# Editing a minibinder against a 2'-5' RNA ligase

The target is a 2'-5' RNA ligase from Clostridiaceae.

Target sequence: MKYYLVALFDKDSYSFVESIQKNICKKYKLYRKLPVLHITLEVIDDPDIDKLDKIVSDVMKPYKRFRVELNGVICFDPPYKSVNLKVENKGYITRLVRHINENLKIHHFKVREDINNWDLHVSLASTNYAIRKWSTDEYRIACENTRNANPKKVARIDRLELWKPINNKKTMTVKSFSLKEY

Starting binder sequence: GRFPVPPGMSPREQELWQELERRLRARGASDAQVRAALADFEDVAQANGNPFPDVSPEEYLENLIEDV

A model of the two together, with the target as the first chain:
Amino acid sequence: MKYYLVALFDKDSYSFVESIQKNICKKYKLYRKLPVLHITLEVIDDPDIDKLDKIVSDVMKPYKRFRVELNGVICFDPPYKSVNLKVENKGYITRLVRHINENLKIHHFKVREDINNWDLHVSLASTNYAIRKWSTDEYRIACENTRNANPKKVARIDRLELWKPINNKKTMTVKSFSLKEY
Amino acid sequence: GRFPVPPGMSPREQELWQELERRLRARGASDAQVRAALADFEDVAQANGNPFPDVSPEEYLENLIEDV
Repeated sequence: MKYYLVALFDKDSYSFVESIQKNICKKYKLYRKLPVLHITLEVIDDPDIDKLDKIVSDVMKPYKRFRVELNGVICFDPPYKSVNLKVENKGYITRLVRHINENLKIHHFKVREDINNWDLHVSLASTNYAIRKWSTDEYRIACENTRNANPKKVARIDRLELWKPINNKKTMTVKSFSLKEY
Repeated sequence: GRFPVPPGMSPREQELWQELERRLRARGASDAQVRAALADFEDVAQANGNPFPDVSPEEYLENLIEDV
């Protein structure tokens, strides 16, 4: 099973991104409960969780709460038909992603091989998990409208979490890695 | 299978629903285990707060089978 290491926004940054997500999702009636906003930093196949926890915790020791630049839109074509905010691949997030990937590779974890080509993003909406499957035309219009709005925000990350991709509230978050404010 | 496909699923999601039940039964899952896994699949497939837009329905099916 693949586990997802994700970066999560502080309350104010989350509210900004959620407002954009709500506008799309309410217009097209896609979801009853909005998907949780996150940035996927790494995907680990069949990890030793306790060993993973130690390595990620050690890598994160010198890191504080940090900023990411949300700038524009990335849209993924069928079968996903997803509209996403682009995360600029620079600064602390780029270094953190690289350090985690390198340290996990050294310890023989099965991780992504080509992280330099990974498009960091925040997924706002998709067809695969919507109660109403929006048409390709609706997806293209939503993508273009969001792109024309040209969303920009310096957002703040205050924690990482390791997610098991099972939608059970008590078991989804396997580990939490808080970042110190200072 | 014993559990009919819910309305509103895409053609692919309908195939995965039937495959999920078939594979769980082949592994000796009880009716209660099959019903719980199918309810979870339906909950995710029909947007009850799935945080994983990038996780394909096929990957999610494999996760449910592995979790049983």

Every structure and outcome here is a model's prediction, not a laboratory measurement.

## The binder's third helix

What does aspartate in place of Glu59 do to the interaction with the target? It is predicted to loosen it. Glu59 only grazes the target's Lys2 and Tyr4, and the variant cannot be placed on the target with confidence. Aspartate keeps the charge on a shorter side chain, so reach may matter, but such faint contacts explain little.

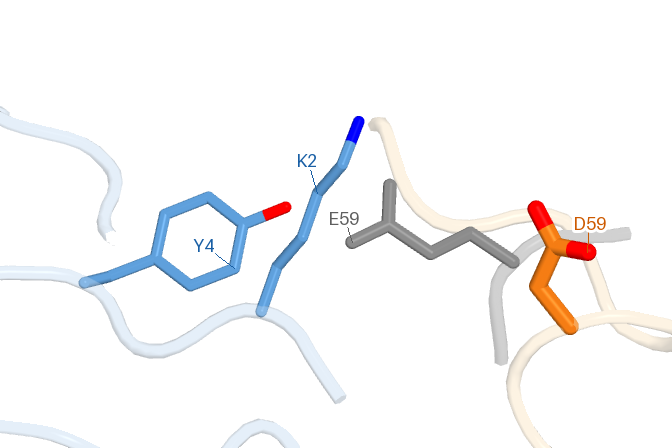
Aspartate in place of Glu59 near Lys2 and Tyr4, with the old side chain gray, the new one orange and the target's residues blue. These views use one predicted model apiece and draw its polar contacts as dashes; the text follows the consensus of the predictions, so the two can differ.

Does tryptophan in place of Glu59 improve the fit at the interface? No, predicted binding worsens, and the binder's position is again uncertain. A smaller acid and a large aromatic both fall short, perhaps because glutamate combines a suitable length and charge near the target's Lys2, or because it supports the binder's own helix.

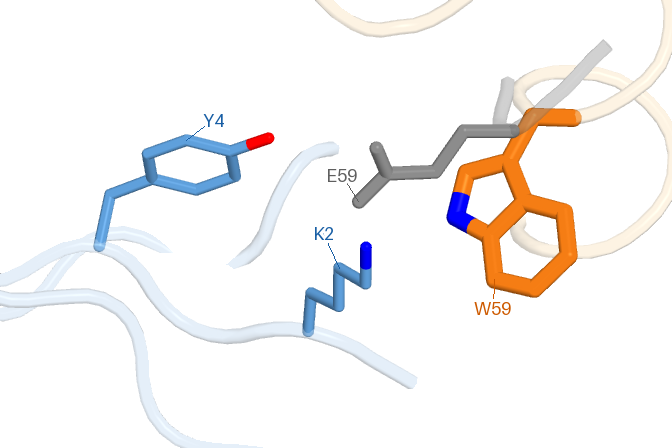
Tryptophan in place of Glu59, with the target's Lys2 and Tyr4.

Compared with the parent sequence, the best design so far, does methionine in place of Leu64 bind better? No, computed binding declines. Leu64 rests against the target's Ile166, whereas the methionine variant finds no dependable pose. Both side chains are hydrophobic, which suggests that leucine's compact, branched shape matters too.

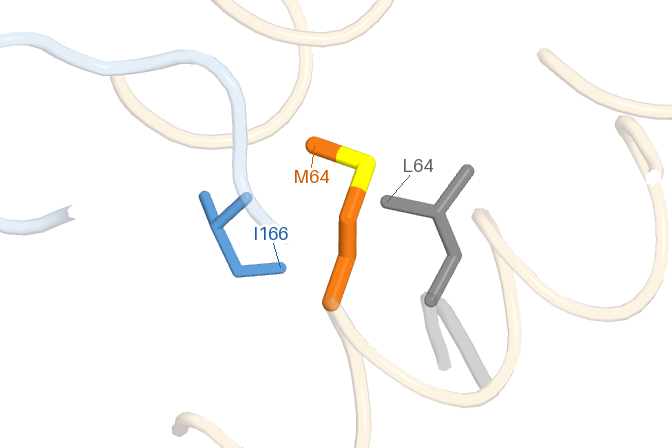
Methionine in place of Leu64, beside the target's Ile166.

## The start of the loop after helix 2

Does aspartate in place of Ala47 reduce binding? Yes, in the model it does, and no reliable arrangement emerges. Ala47 nestles against the target's Tyr31, Ala130 and Ile131, while its backbone hydrogen-bonds to that of the target's Arg32. A larger, charged group probably sits poorly in this mostly nonpolar niche, where it would have to shed water.

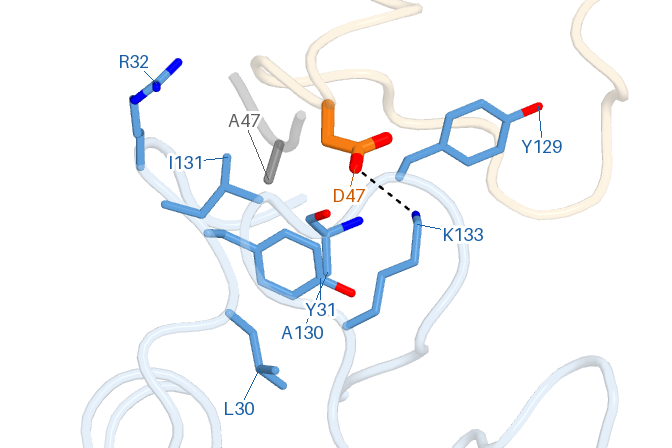
Aspartate in place of Ala47, with the target's Leu30, Tyr31, Arg32, Tyr129, Ala130, Ile131 and Lys133.

Does glutamine in place of Asn48 tend to improve binding or spoil it? The prediction suggests neither. Asn48 brushes the target's Arg32, Lys33 and Asn167, and Gln48 hydrogen-bonds to Asn167 through its backbone. That bond does not use the longer side chain and brings no evident advantage, so the parent sequence keeps asparagine.

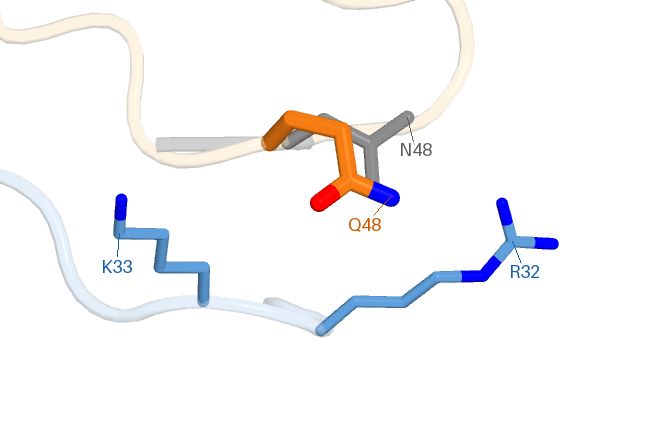
Glutamine in place of Asn48, near the target's Arg32 and Lys33.

## Position 63 in helix 3

What does tyrosine in place of Asn63 do to the interaction? The modelled interaction loosens. Asn63 lies against the target's Met1 and hydrogen-bonds to the backbone of the target's Pro165. With tyrosine the pose becomes doubtful, plausibly because the ring is too bulky to fit where the short amide does.

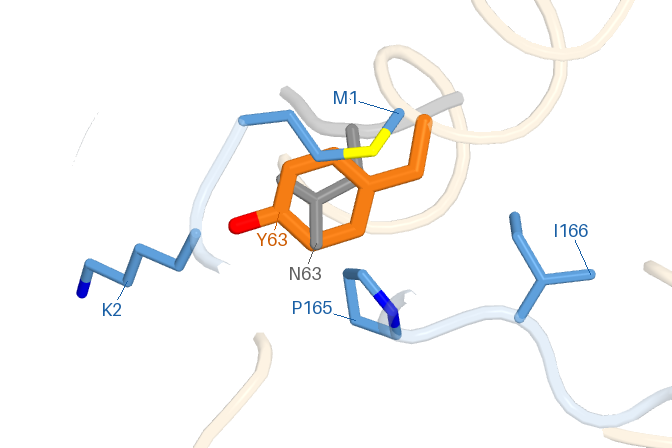
Tyrosine in place of Asn63, with the target's Met1, Lys2, Pro165 and Ile166.

Does phenylalanine in place of Asn63 make the surfaces more complementary? No, predicted binding worsens greatly, and the complex is not confidently modelled. Phenylalanine has nearly tyrosine's bulk but no polar group to offer the target's backbone, which may be why it fares even worse.

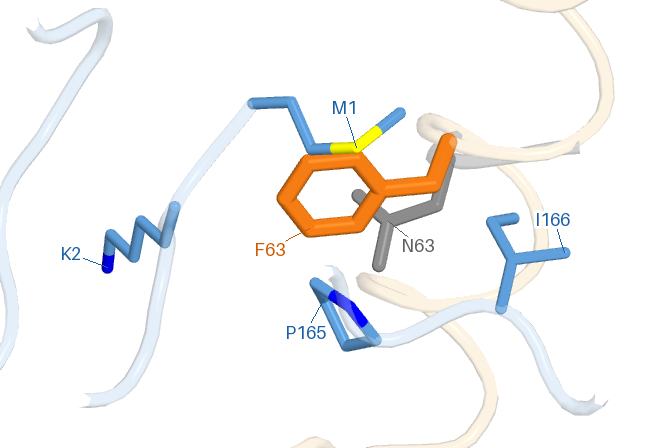
Phenylalanine in place of Asn63, laid onto the parent's pose, with the target's Met1, Lys2, Pro165 and Ile166.

## Along the loop and into helix 3

Does the version with aspartate in place of Phe52 bind better than the parent sequence? No, expected binding declines sharply. Phe52 presses against the target's Trp163, Pro165 and Met172, and without it the binder has no well-defined position. The edit likely removes a hydrophobic anchor and sets a charge against a surface that cannot accommodate one.

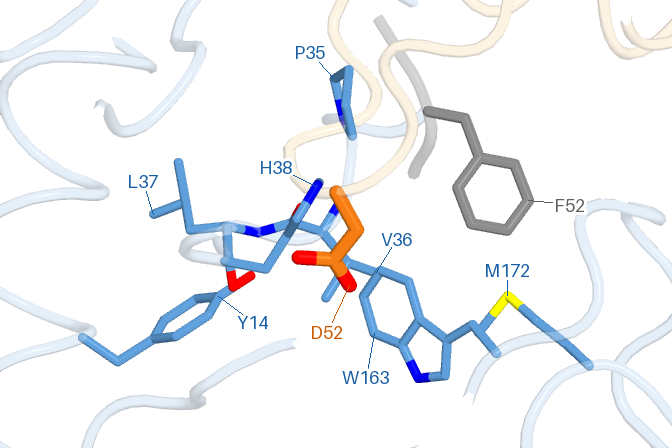
Aspartate in place of Phe52, laid onto the parent's pose, with the target's Tyr14, Pro35, Val36, Leu37, His38, Trp163 and Met172.

Does glycine in place of Asn50 reduce binding? Yes, according to the model, which can no longer seat the binder reliably. Asn50 leans on the target's Tyr129. Glycine has no side chain to supply that contact, and its flexibility may also make the loop harder to hold in shape.

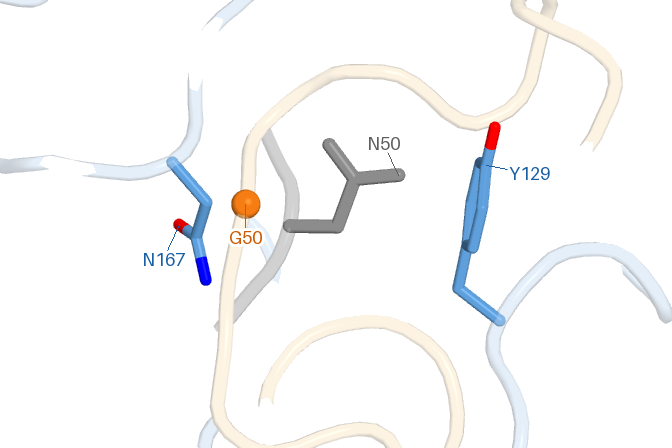
Glycine in place of Asn50, near the target's Tyr129 and Asn167.

Does tyrosine in place of Phe52 help binding or spoil it? It is predicted to spoil it, though less than aspartate does, and the pose is unsettled. The ring that meets the target's Trp163, Pro165 and Met172 remains, with just a hydroxyl added. Together, the two rounds suggest that this site wants a wholly nonpolar side chain.

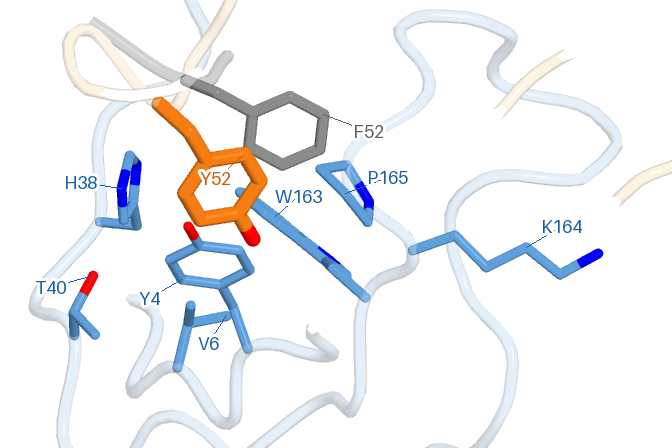
Tyrosine in place of Phe52, with the target's Tyr4, Val6, His38, Thr40, Trp163, Lys164 and Pro165.

What does phenylalanine in place of Leu64 do to the interaction? It loosens the computed interaction severely. No trustworthy pose replaces the one in which leucine meets the target's Ile166. Since methionine also falls short here, shape seems to count for more than added hydrophobic surface, with a broad, rigid ring the poorer match.

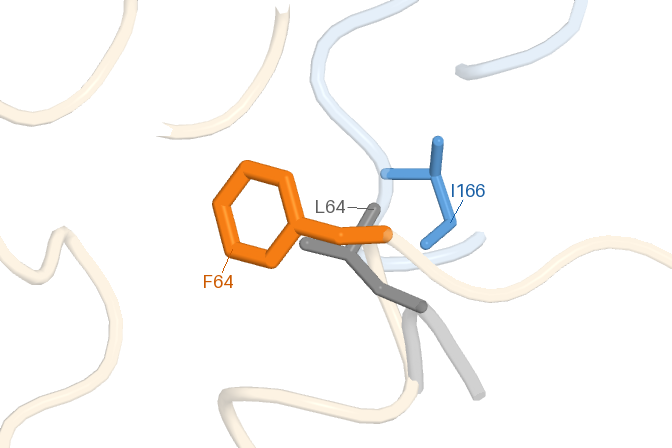
Phenylalanine in place of Leu64, laid onto the parent's pose, beside the target's Ile166.

Does phenylalanine in place of Ser56 improve complementarity? No, modelled binding is far worse, with no credible placement of the binder. Ser56 hydrogen-bonds to the target's Tyr129 through its backbone, which phenylalanine could do in principle. The harm may instead come from crowding, or from reshaping the loop just before helix 3.

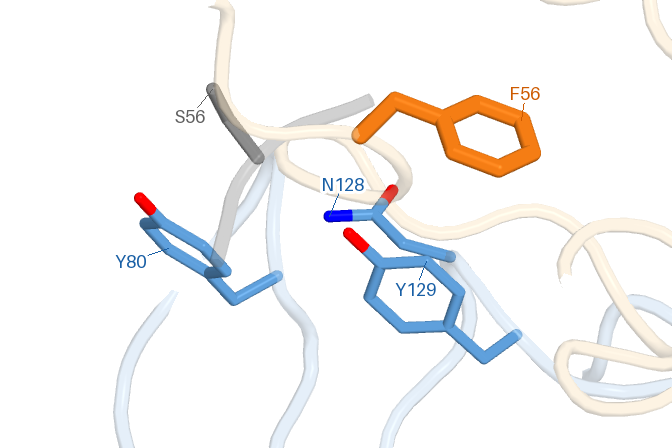
Phenylalanine in place of Ser56, laid onto the parent's pose, with the target's Tyr80, Asn128 and Tyr129.

## Across the three helices

Compared with the parent sequence, does leucine in place of Glu13 improve binding? No, predicted binding is on a par, and the edit is not kept. Glu13, in helix 1, only skims the target's Lys133, and leucine makes no lasting contact. Elsewhere, the binder's Gln46 gains a hydrogen bond to the target's Arg32, the backbone of Asn48 gains one to the target's Asn167, and Pro57 settles against the target's Tyr129. These additions yield no clear benefit.

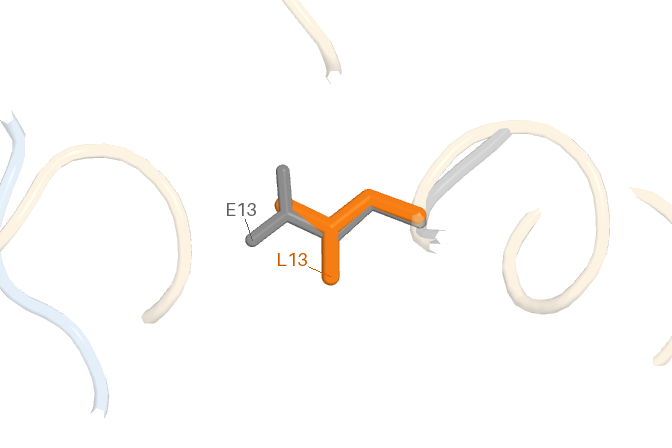
Leucine in place of Glu13, with the old binder laid onto the new pose and no target residue close enough to draw.

Does arginine in place of Asn63 reduce binding? Yes, it is expected to, and the binder's placement is in doubt. Arginine can donate hydrogen bonds, but it is much longer than asparagine and carries a charge. All three replacements here are larger than the original, which points to limited room by the target's Met1 and Pro165.

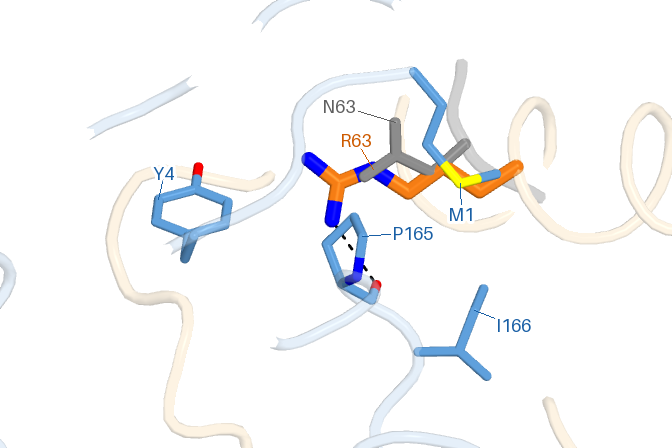
Arginine in place of Asn63, with the target's Met1, Tyr4, Pro165 and Ile166.

Does leucine in place of Asp40 tend to improve binding or spoil it? It improves predicted binding greatly, and this design becomes the parent sequence. Asp40, in helix 2, hardly reaches the target's Ile166 and Asn167, whereas Leu40 packs against the target's Asn168. Leucine probably helps by replacing a charge with a surface that is easier to bury, and it also favors a helix more than aspartate does. The binder's Gln46 and Asn48 again gain hydrogen bonds to the target's Arg32 and Asn167. Those bonds also appear with Leu13, to no advantage, so they are unlikely to explain the gain alone.

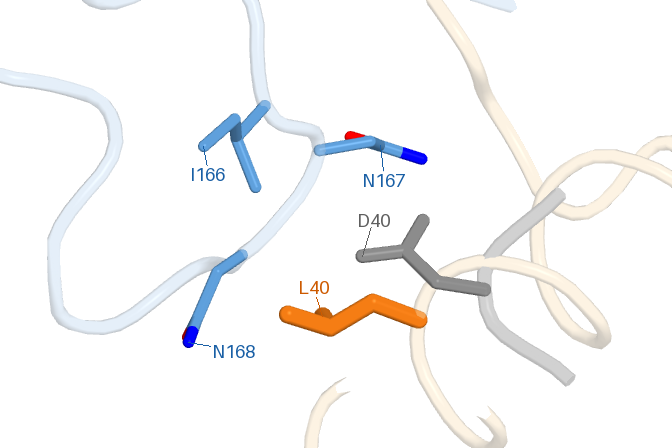
Leucine in place of Asp40, with the target's Ile166, Asn167 and Asn168.

## The middle of the loop

With Leu40 carried forward, what does valine in place of Pro51 do to the interaction? In the model it loosens it drastically and leaves no convincing pose. Pro51 sits against the target's Trp163 and Met172. Valine is similar in size and also nonpolar, so the likely loss is proline's ring, which restrains the backbone and may aim the binder's Phe52 at the same patch.

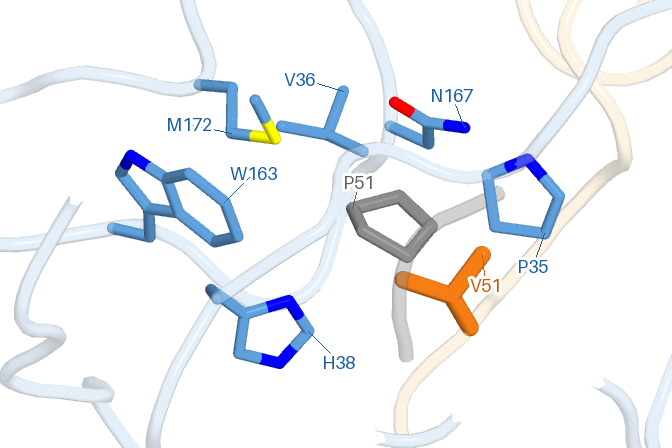
Valine in place of Pro51, with the target's Pro35, Val36, His38, Trp163, Asn167 and Met172.

Does tyrosine in place of Asn50 improve the fit with the target? Yes, computed binding improves, and the edit joins Leu40 in the parent sequence. Asn50 packs only against the target's Tyr129. Tyr50 keeps that contact, reaches the target's Pro165, Ile166 and Asn167, and hydrogen-bonds to the backbone of Pro165. The binder's Asp43 also gains a hydrogen bond to the target's Asn167, and Phe52 gains contact with the target's Lys164, while Val55 loses touch with the target's Tyr4. With glycine worse and tyrosine better, this position appears to reward a side chain that fills the space between two target loops.

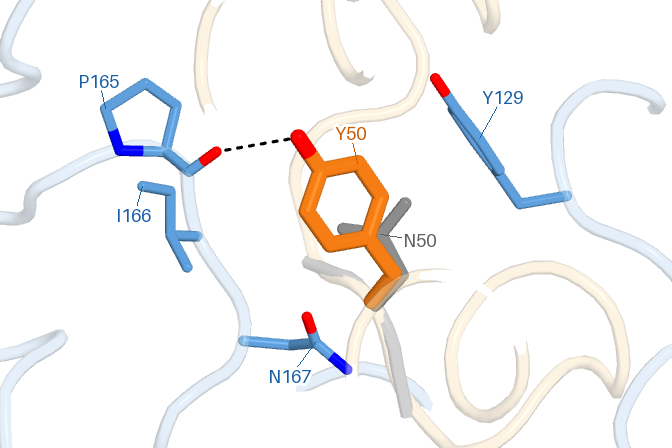
Tyrosine in place of Asn50, with the target's Tyr129, Pro165, Ile166 and Asn167.

## The whole interface

The best design overall carries leucine in place of Asp40 and tyrosine in place of Asn50. It is predicted to bind far better than the starting design, and its interface is modelled with confidence.

Final binder sequence: GRFPVPPGMSPREQELWQELERRLRARGASDAQVRAALALFEDVAQANGYPFPDVSPEEYLENLIEDV

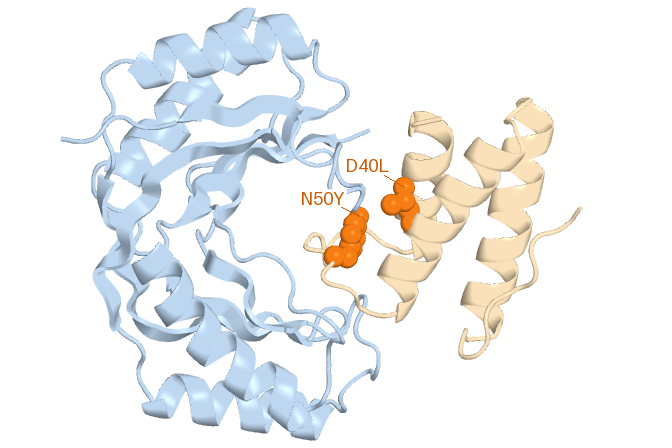
The final complex, with the target pale blue, the binder pale orange and the side chains that differ from the start as orange spheres.

What does this target want from a binder? The predictions favor a nonpolar center, with the binder's rigid Pro51 and aromatic Phe52 against the target's Trp163 and Met172. Beside them, they favor Tyr50, whose ring and hydroxyl suit the span from the target's Tyr129 to Pro165. At the binder's position 40, leucine is preferred to aspartate next to the target's Asn168.

Around that center, the predictions favor compact side chains on the binder: Ala47 against the target's Tyr31, Ala130 and Ile131, Ser56 by the target's Tyr129, Asn63 against the target's Met1, and Leu64 against the target's Ile166. Glu59 is also worth keeping despite its faint contacts. The binder's Val44 and Tyr60 add packing, and its Asp67 forms a salt bridge with the target's Lys164, though no round tests these. Positions 13 and 48 each tolerate the one edit tried.

The predictions argue against an acid at binder position 47, charged or polar groups at 52, glycine at 50, giving up the proline at 51, and added bulk at 56, 63 or 64. The gains they do show come at positions where the starting side chain makes little contact and a new one can pack more fully against the target's loop from Pro165 to Asn168.